Side-chain changes in a minibinder against a 2OG-Fe(II) oxygenase

The site posed a mixed chemical problem: aromatic and aliphatic side chains lay alongside acidic, basic and amide groups, and any polar group that a binder covered would give up water and need a new partner. The target was a 2OG-Fe(II) oxygenase superfamily protein from Planctomycetota, possibly a single domain of it, and the binder was an 88-residue miniprotein. All structures and binding effects described here were computed, not measured.

Target sequence: MQTIELADGGVLFYEDLFLDASEADRYFEILRDRCQWEQKPGVFGYMQPRLISSYGDSGLSYRYSGRDYAALPWFPELVELKQKVESVLGTYNYCLLNRYRNGSDSMGWHADDEPEMGNTIGSLSLGATRKFRIRHNQSRETRTFLVGNGTLIIMTGSMQQYWQHEVPKTKQPVGERINLTFRQVIPLSGRR

Starting binder: VTVEYSSMTDEKLILEATLDDGRTLALFADLSREGDSIADADSFLADGDSFDYFNGSLQILSDDGKDVAIRVYNDDDPDSVYDVTFTR

Here is the predicted structure of the unmutated complex.
């Protein structure tokens, strides 16, 4: 496991062999077949360039960019993966899955900085290798990671306050990628 | 260029415009993280019933509190630049 300290107190953990290939392939097939995948609309109804599915503890829901992301109940294979990631760092009660069907699917620059969210984000990648880029908000310093089958990234510290991240699209032929983003949704006083 | 919709605050810009070639540019930009006048924009370029997503770089060229001029660079096609003027 590699630890990378970033400007303004960002911290990133990187492990490209978190799951071996056979284990990662098994989970990829289970999640692809079992998760309830949806393509959500973006601004003006244009469909976002990826599929999503959301899981978490009972009764959890949070609002992001004007959209509600209600959690479906955990199932055993997701709990197994959650526990594996927690054994490294963090406590998580919510998982947003992103499915990139091919190189045209992507996720633009963003941060996971909603007030109700903890500062530790566990990102587990399955399937095809994609670029994962981070960029500092002010300096524009950029770093690129390859997130392949069984790769774990944990972002913590002030990472979401001062850095953004993306999965850029590519014209190269690539297969499907499933990413699991484990989060701690933290209730603010009296929040449901 | 004809602006069909614009909504701008200190934190975000939502814009839809018909370009001179008839295509529609639609974008969302988060302005809350900018130290300079450049922002990232989730952008869609539509031609009839089809559309392409691109990651845009948005530069504010001028803003007098009423009229705003922007330039959007298409990160997937460096030769493409879209200039738009709208009322806040």
């Amino acid at each position: 496991m590699q630890t990378i300290e970033l400007a303004d107190g960002g911290v990133l953990f990187y492990e490209d062999l978190f799951l071996d290939a056979s284990e990662a392939d098994r989970y990829f097939e289970i999640l692809r077949d079992r998760c309830q995948w949806e393509q959500k609309p973006g601004v003006f109804g244009y469909m976002q360039p990826r599929l999503i599915s959301s899981y978490g503890d009972s009764g959890l829901s949070y609002r992001y960019s004007g959209r509600d992301y209600a959690a479906l109940p955990w199932f055993p294979e997701l709990v197994e993966l959650k526990q594996k990631v927690e054994s490294v760092l963090g406590t998580y009660n919510y998982c947003l899955l992103n499915r990139y069907r091919n190189g045209s699917d992507s996720m633009g620059w963003h941060a996971d900085d909603e007030p109700e969210m903890g500062n530790t984000i566990g990102s587990l990648s399955l399937g095809a290798t994609r670029k994962f880029r981070i960029r500092h908000n002010q300096s524009r310093e950029t770093r690129t990671f390859l997130v392949g089958n069984g790769t774990l990234i944990i972002m913590t510290g002030s990472m979401q306050q001062y850095w953004q991240h993306e999965v850029p699209k590519t014209k190269q032929p690539v297969g499907e990628r499933i990413n699991l983003t484990f989060r701690q949704v933290i209730p603010l006083s009296g929040r449901r | 260029v004809t602006v069909e919709y614009s909504s701008m605050t200190d934190e975000k810009l939502i814009l839809e415009a018909t370009l001179d070639d008839g295509r529609t540019l639609a974008l969302f930009a988060d302005l809350s993280r900018e130290g300079d006048s450049i922002a990232d924009a989730d952008s869609f370029l539509a031609d009839g019933d089809s559309f392409d997503y691109f990651n845009g770089s948005l530069q504010i060229l001028s803003d007098d509190g009423k009229d705003v001029a922007i330039r959007v660079y298409n990160d997937d096609d460096p030769d493409s630049v879209y200039d738009v003027t709208f009322t806040r």

Each round changed the binder and was compared with the reference, the best design up to that point.

Round 1. Glutamine in place of Asp76 was disfavored by the calculation. This loop aspartate had formed a salt bridge with target Lys169, which a neutral amide could not reproduce. Loss of the charge pair was a plausible cause, although the variant could not be placed reliably on the target. The starting design remained the reference.

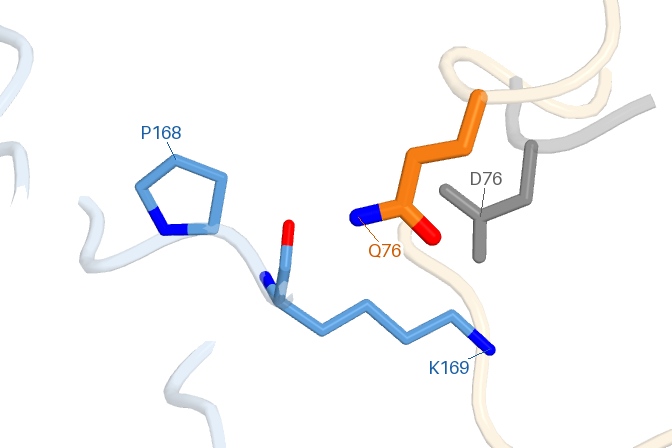
Glutamine in place of Asp76 near target Pro168 and Lys169, with the old side chain gray, the new one orange and target residues blue. In every panel, a dashed line is a polar contact in that particular model; only those that persist from model to model count as bonds in the text.

Round 2. Asparagine in place of Asp40, on strand 4, was expected to help. The aspartate had rested against target Trp109 and paired with target Arg135. The amide kept the tryptophan contact and traded the salt bridge for hydrogen bonds to target Arg135 and Gln164, while binder Tyr53 gained a hydrogen bond to the backbone of target Gly108. A group able to both donate and accept hydrogen bonds, and cheaper to strip of water, probably suited this spot. The change was carried forward.

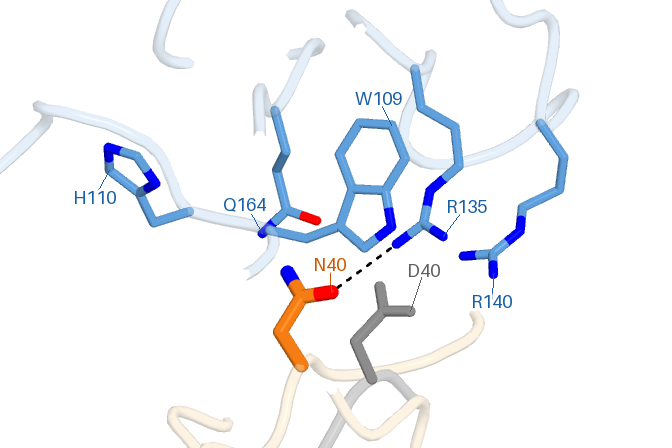
Asparagine in place of Asp40, with target Trp109, Arg135 and Gln164.

Round 3. Leucine in place of Asp36 was predicted to be harmless, without offering a gain. The loop aspartate had lain against target Asn137, whereas leucine found no lasting partner, and binder Asp76 lost its packing against target Lys169. Those contacts apparently mattered little. Asp36 was retained.

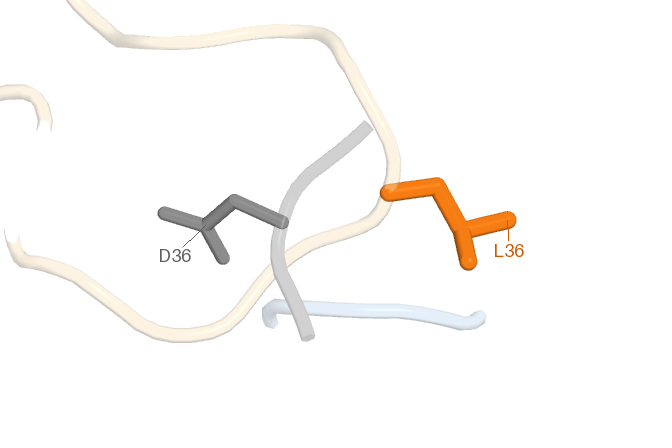
Leucine in place of Asp36, with the old binder laid onto the new pose and no target residue near enough to draw.

Round 4. The calculation strongly disfavored tyrosine in place of Ile38. This loop isoleucine had only grazed target Arg140, so its contacts did not explain so large a penalty, and the variant gave no dependable model of the complex. Isoleucine stayed.

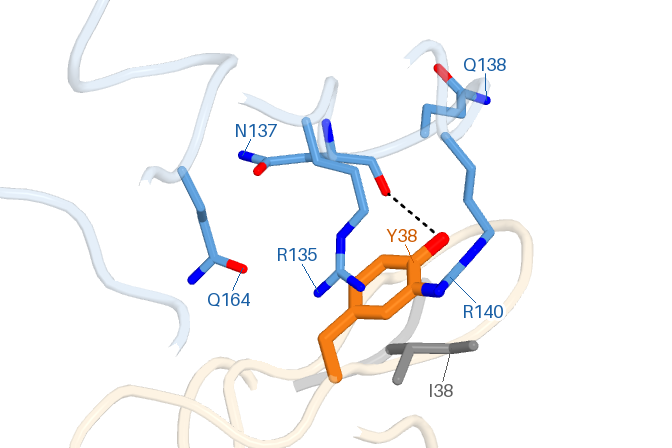
Tyrosine in place of Ile38, with target Arg135, Asn137 and Arg140.

Round 5. Lysine in place of Asp75 was expected to hurt badly and was dropped. From its loop, the aspartate had made glancing contact with target Trp109 and Arg135. A positive charge near that arginine might have turned attraction into repulsion, but the variant's position on the target was too uncertain to confirm this.

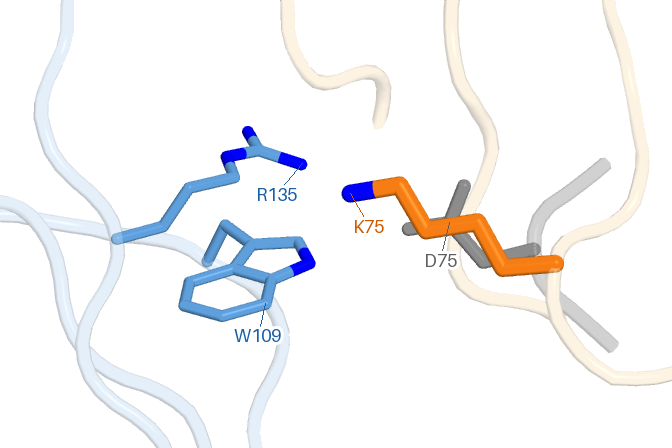
Lysine in place of Asp75, beside target Trp109 and Arg135.

Round 6. Tyrosine in place of binder Phe44 and tyrosine in place of Phe51 were together predicted to be helpful. On strand 4, Tyr44 kept the old ring's contacts with target Val43 and Tyr46 and also reached target Met47. On strand 5, Tyr51 stayed against target Tyr46 and exchanged packing on Met47 for a hydrogen bond to its backbone. Elsewhere, binder Tyr53 lost its bond to target Gly108, and binder Asn55 its packing against target Trp109. The hydroxyls seemed to add polar reach while preserving aromatic packing, though neither change could be credited alone. Both entered the reference.

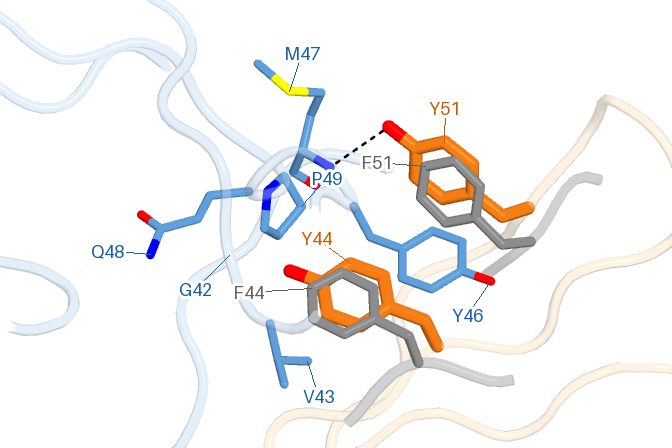
Tyrosines in place of binder Phe44 and Phe51, with target Val43, Tyr46 and Met47.

Round 7. Lysine in place of Glu16, on strand 2, was favored by the calculation and carried forward. Both side chains lay against target Phe44, so the contacts alone did not account for the gain. Lysine's longer hydrocarbon stem, or the attraction of a cation to an aromatic face, may have made it the better neighbor for that ring.

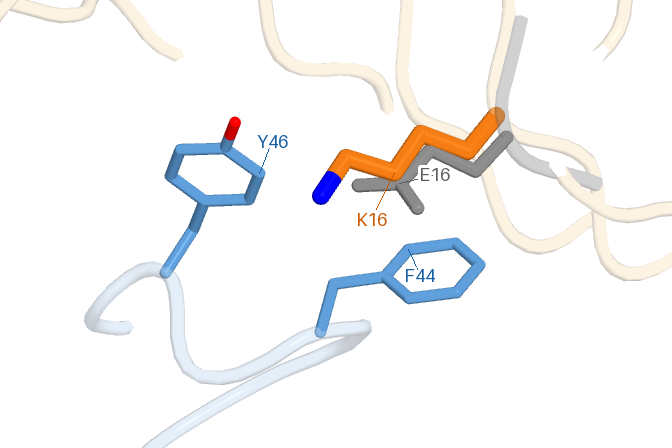
Lysine in place of Glu16, with target Phe44 and Tyr46.

Round 8. Arginine in place of Tyr44 was predicted to be very harmful. In the current reference, the tyrosine covered target Val43, Tyr46 and Met47 and also hydrogen-bonded to the Met47 backbone. Arginine held on to target Tyr46 alone. A flexible, charged chain was presumably a poor substitute for a ring on this largely nonpolar surface, and tyrosine was kept.

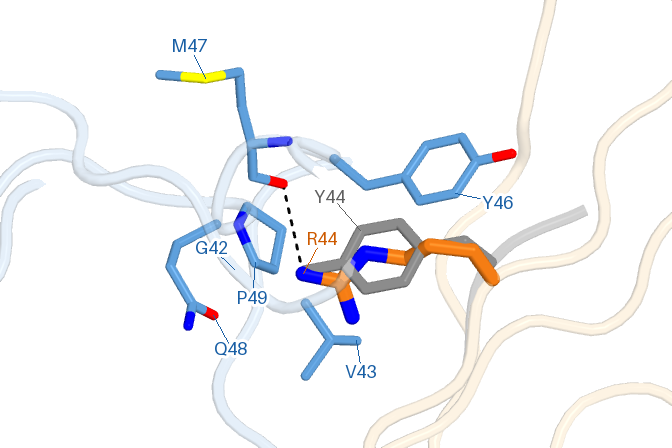
Arginine in place of Tyr44, with target Val43, Tyr46 and Met47.

Round 9. Valine in place of Gly35, combined with asparagine in place of Asp36, was neither favored nor disfavored. Glycine had just brushed target Gln138, while valine settled against target Asn137 and Gln138. Next along the loop, position 36 lost its faint contact with Asn137. The extra packing brought no net predicted benefit, and neither change was adopted.

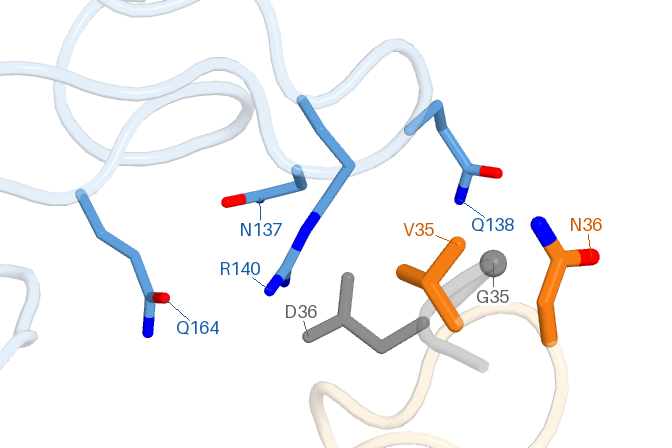
Valine in place of Gly35 and asparagine in place of Asp36, near target Asn137 and Gln138.

Round 10. Glutamate in place of Tyr44 was heavily disfavored by the calculation. No trustworthy arrangement of the complex emerged to compare with the tyrosine's hold on target Val43, Tyr46 and Met47. Since phenylalanine had been accommodated here and both charges fared badly, loss of the aromatic ring was the likeliest shared cause. The reference stood.

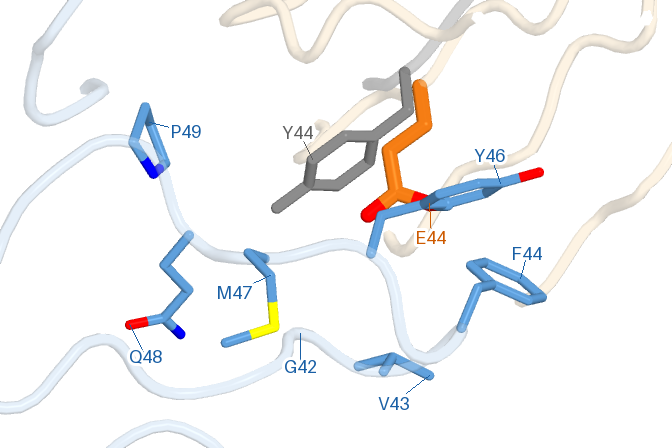
Glutamate in place of Tyr44, with target Val43, Phe44, Tyr46 and Met47.

Round 11. Glutamate in place of Phe54, on strand 5, was expected to hurt severely. The ring had only skimmed target Lys169, and glutamate formed a salt bridge with it. However, binder Asp76 lost its own bridge to that lysine and paired with target Arg133. Binder Asn55 switched its hydrogen bond from target Glu166 to the backbone of target Trp109, and binder Tyr44 lost its bond to target Met47. The new charge pair appeared to come at the expense of a better network, so Phe54 stayed.

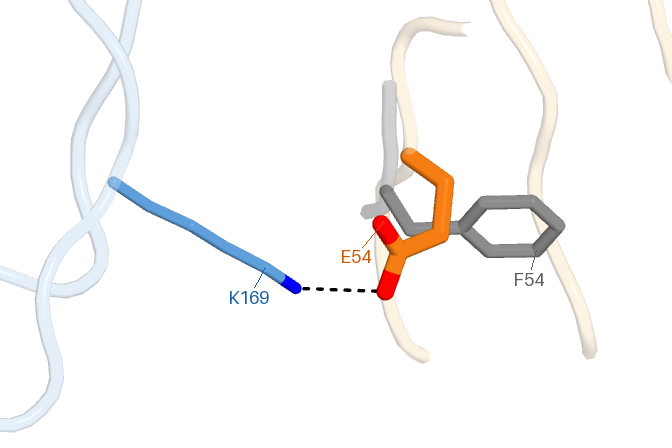
Glutamate in place of Phe54, beside target Lys169.

Round 12. Alanine in place of Ser43 and serine in place of Asn55 were jointly predicted to be harmless. Position 43, on strand 4, had no persistent target contact in either form. On strand 5, the shorter serine gave up asparagine's hydrogen bond to target Glu166 and only lightly touched that residue and target Trp109. The bond therefore seemed dispensable, at least in this pairing. The reference was unchanged.

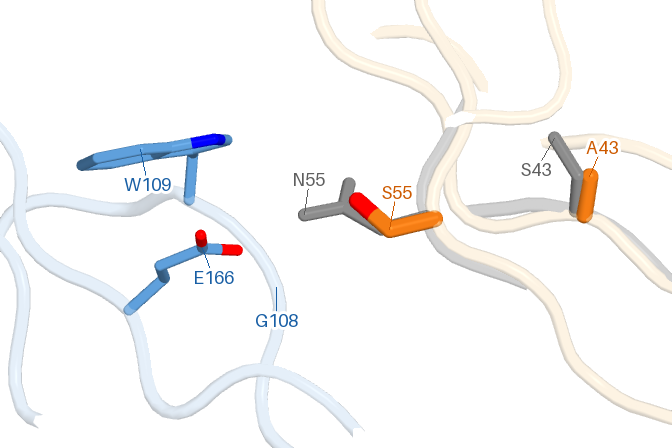
Serine in place of Asn55 and alanine in place of Ser43, with target Gly108, Trp109 and Glu166.

Round 13. The calculation was indifferent to glutamate in place of Asp52. The strand 5 aspartate had no steady partner on the target, whereas the longer glutamate reached target Lys169 and formed a salt bridge. Another acid perhaps added little to a lysine already paired with binder Asp76. The change was not kept.

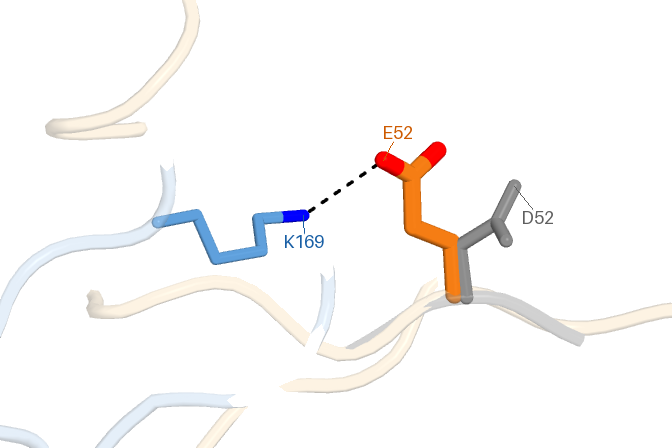
Glutamate in place of Asp52, beside target Lys169.

Round 14. Valine in place of Tyr51, together with tyrosine in place of Asn55, was predicted to be very harmful. Valine still met target Tyr46 but could not hydrogen-bond to the backbone of target Met47. Farther along strand 5, Tyr55 replaced the bond to target Glu166 with packing against target Gly108 and Trp109, and binder Asp52 gained a salt bridge to target Lys169. Losing the ring and hydroxyl at 51 was a plausible cause, but could not be separated from the added bulk at 55. Both changes were set aside.

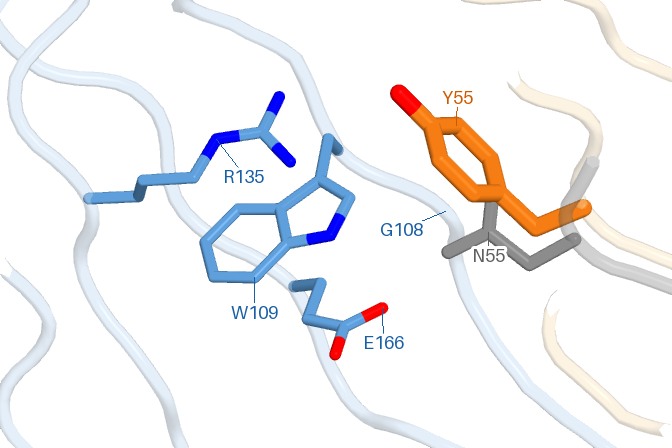
Tyrosine in place of Asn55, with target Gly108, Trp109 and Glu166.

Round 15. Phenylalanine in place of Lys16 was strongly disfavored. Lysine had lain along target Phe44, but the aromatic variant could not be modelled on the target with any certainty. Both glutamate and lysine had been accommodated, which suggested that this position suited a flexible chain with a polar tip better than a rigid ring. Lysine remained.

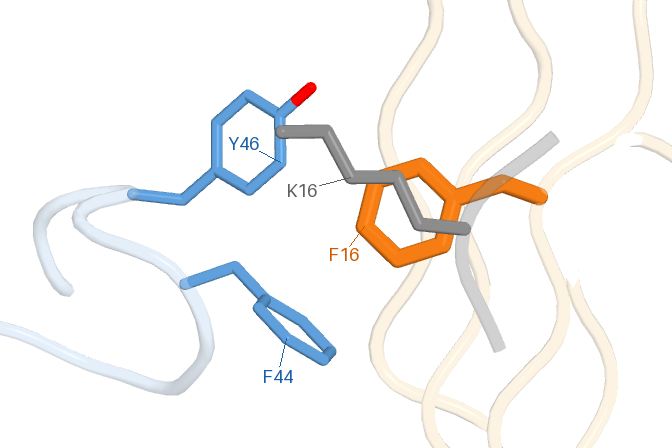
Phenylalanine in place of Lys16, with target Phe44 and Tyr46.

Round 16. Glutamine in place of Asp36 and tyrosine in place of Ala46 were expected to hurt greatly as a pair, and were discarded. In the loop, glutamine kept a marginal contact with target Asn137 and also brushed target Gln164. On strand 4, the new tyrosine lay against target Tyr46, as alanine had. The earlier tolerance at position 36 cast suspicion on crowding at binder position 46, although neither change was tested alone.

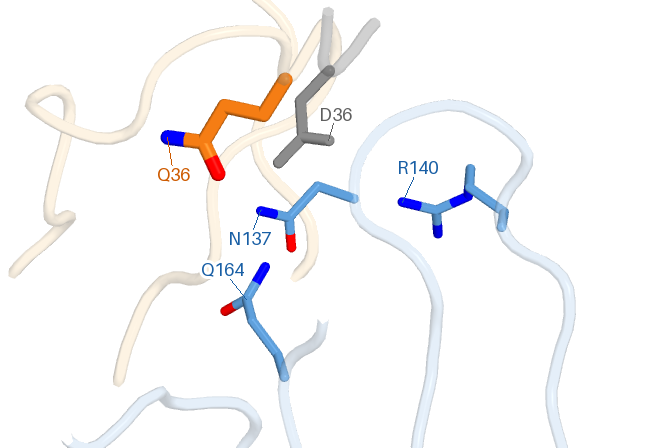
Glutamine in place of Asp36, near target Asn137, Arg140 and Gln164.

Round 17. Valine in place of Gly35, this time alone, was expected neither to help nor to hurt. It turned glycine's slight touch on target Gln138 into fuller packing, while binder Asp75 came close to the like charge of target Glu166. These effects may have cancelled, or both may have been small. Glycine was retained.

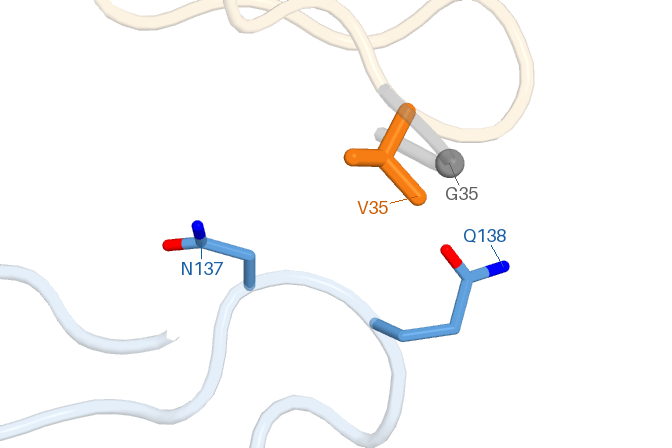
Valine in place of Gly35, near target Asn137 and Gln138.

The best design overall was the reference set in round 7, with asparagine in place of Asp40, tyrosines in place of Phe44 and Phe51, and lysine in place of Glu16. The calculation favored it over the start by a wide margin, and its interface was predicted with confidence.

Final binder: VTVEYSSMTDEKLILKATLDDGRTLALFADLSREGDSIANADSYLADGDSYDYFNGSLQILSDDGKDVAIRVYNDDDPDSVYDVTFTR

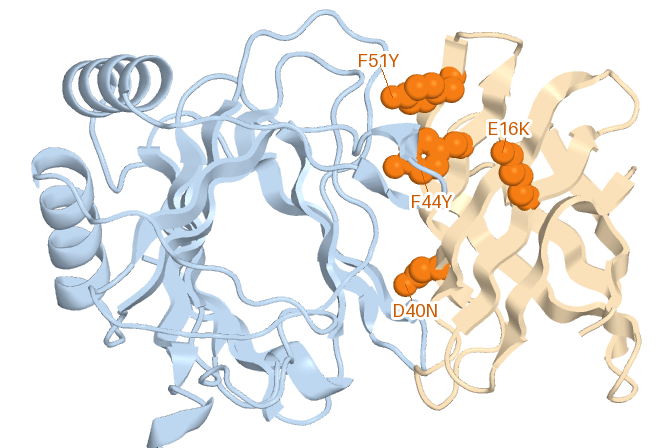
The whole final complex, with the target pale blue, the binder pale orange and side chains that differ from the start as orange spheres.

The predictions favored a binder that covered the target's nonpolar stretch from Val43 to Pro49. Tyrosines at binder positions 44 and 51 did this best, combining ring packing with hydrogen bonds to the backbone of target Met47. Binder Tyr5, Ile14, Ala26 and a flexible Lys16 surrounded target Phe44, while binder Phe28, a small Ala46 and Tyr53 met target Val43, Tyr46 and Pro49, respectively. On the polar side, the preferred groups were a neutral amide at binder position 40, facing target Arg135 and Gln164, and an acid at 76 for target Lys169. Binder Arg33, which was never varied, paired with target Asp113.

The predictions argued against charged residues at binder position 44, phenylalanine at 16, tyrosine at 38, glutamate at 54 and lysine at 75, even though the original residues at the last three hardly met the target. Less certainly, because the changes came in pairs, they discouraged shrinking position 51 or enlarging 46 or 55. Extra packing at 35 and an added salt bridge at 52 brought no predicted gain.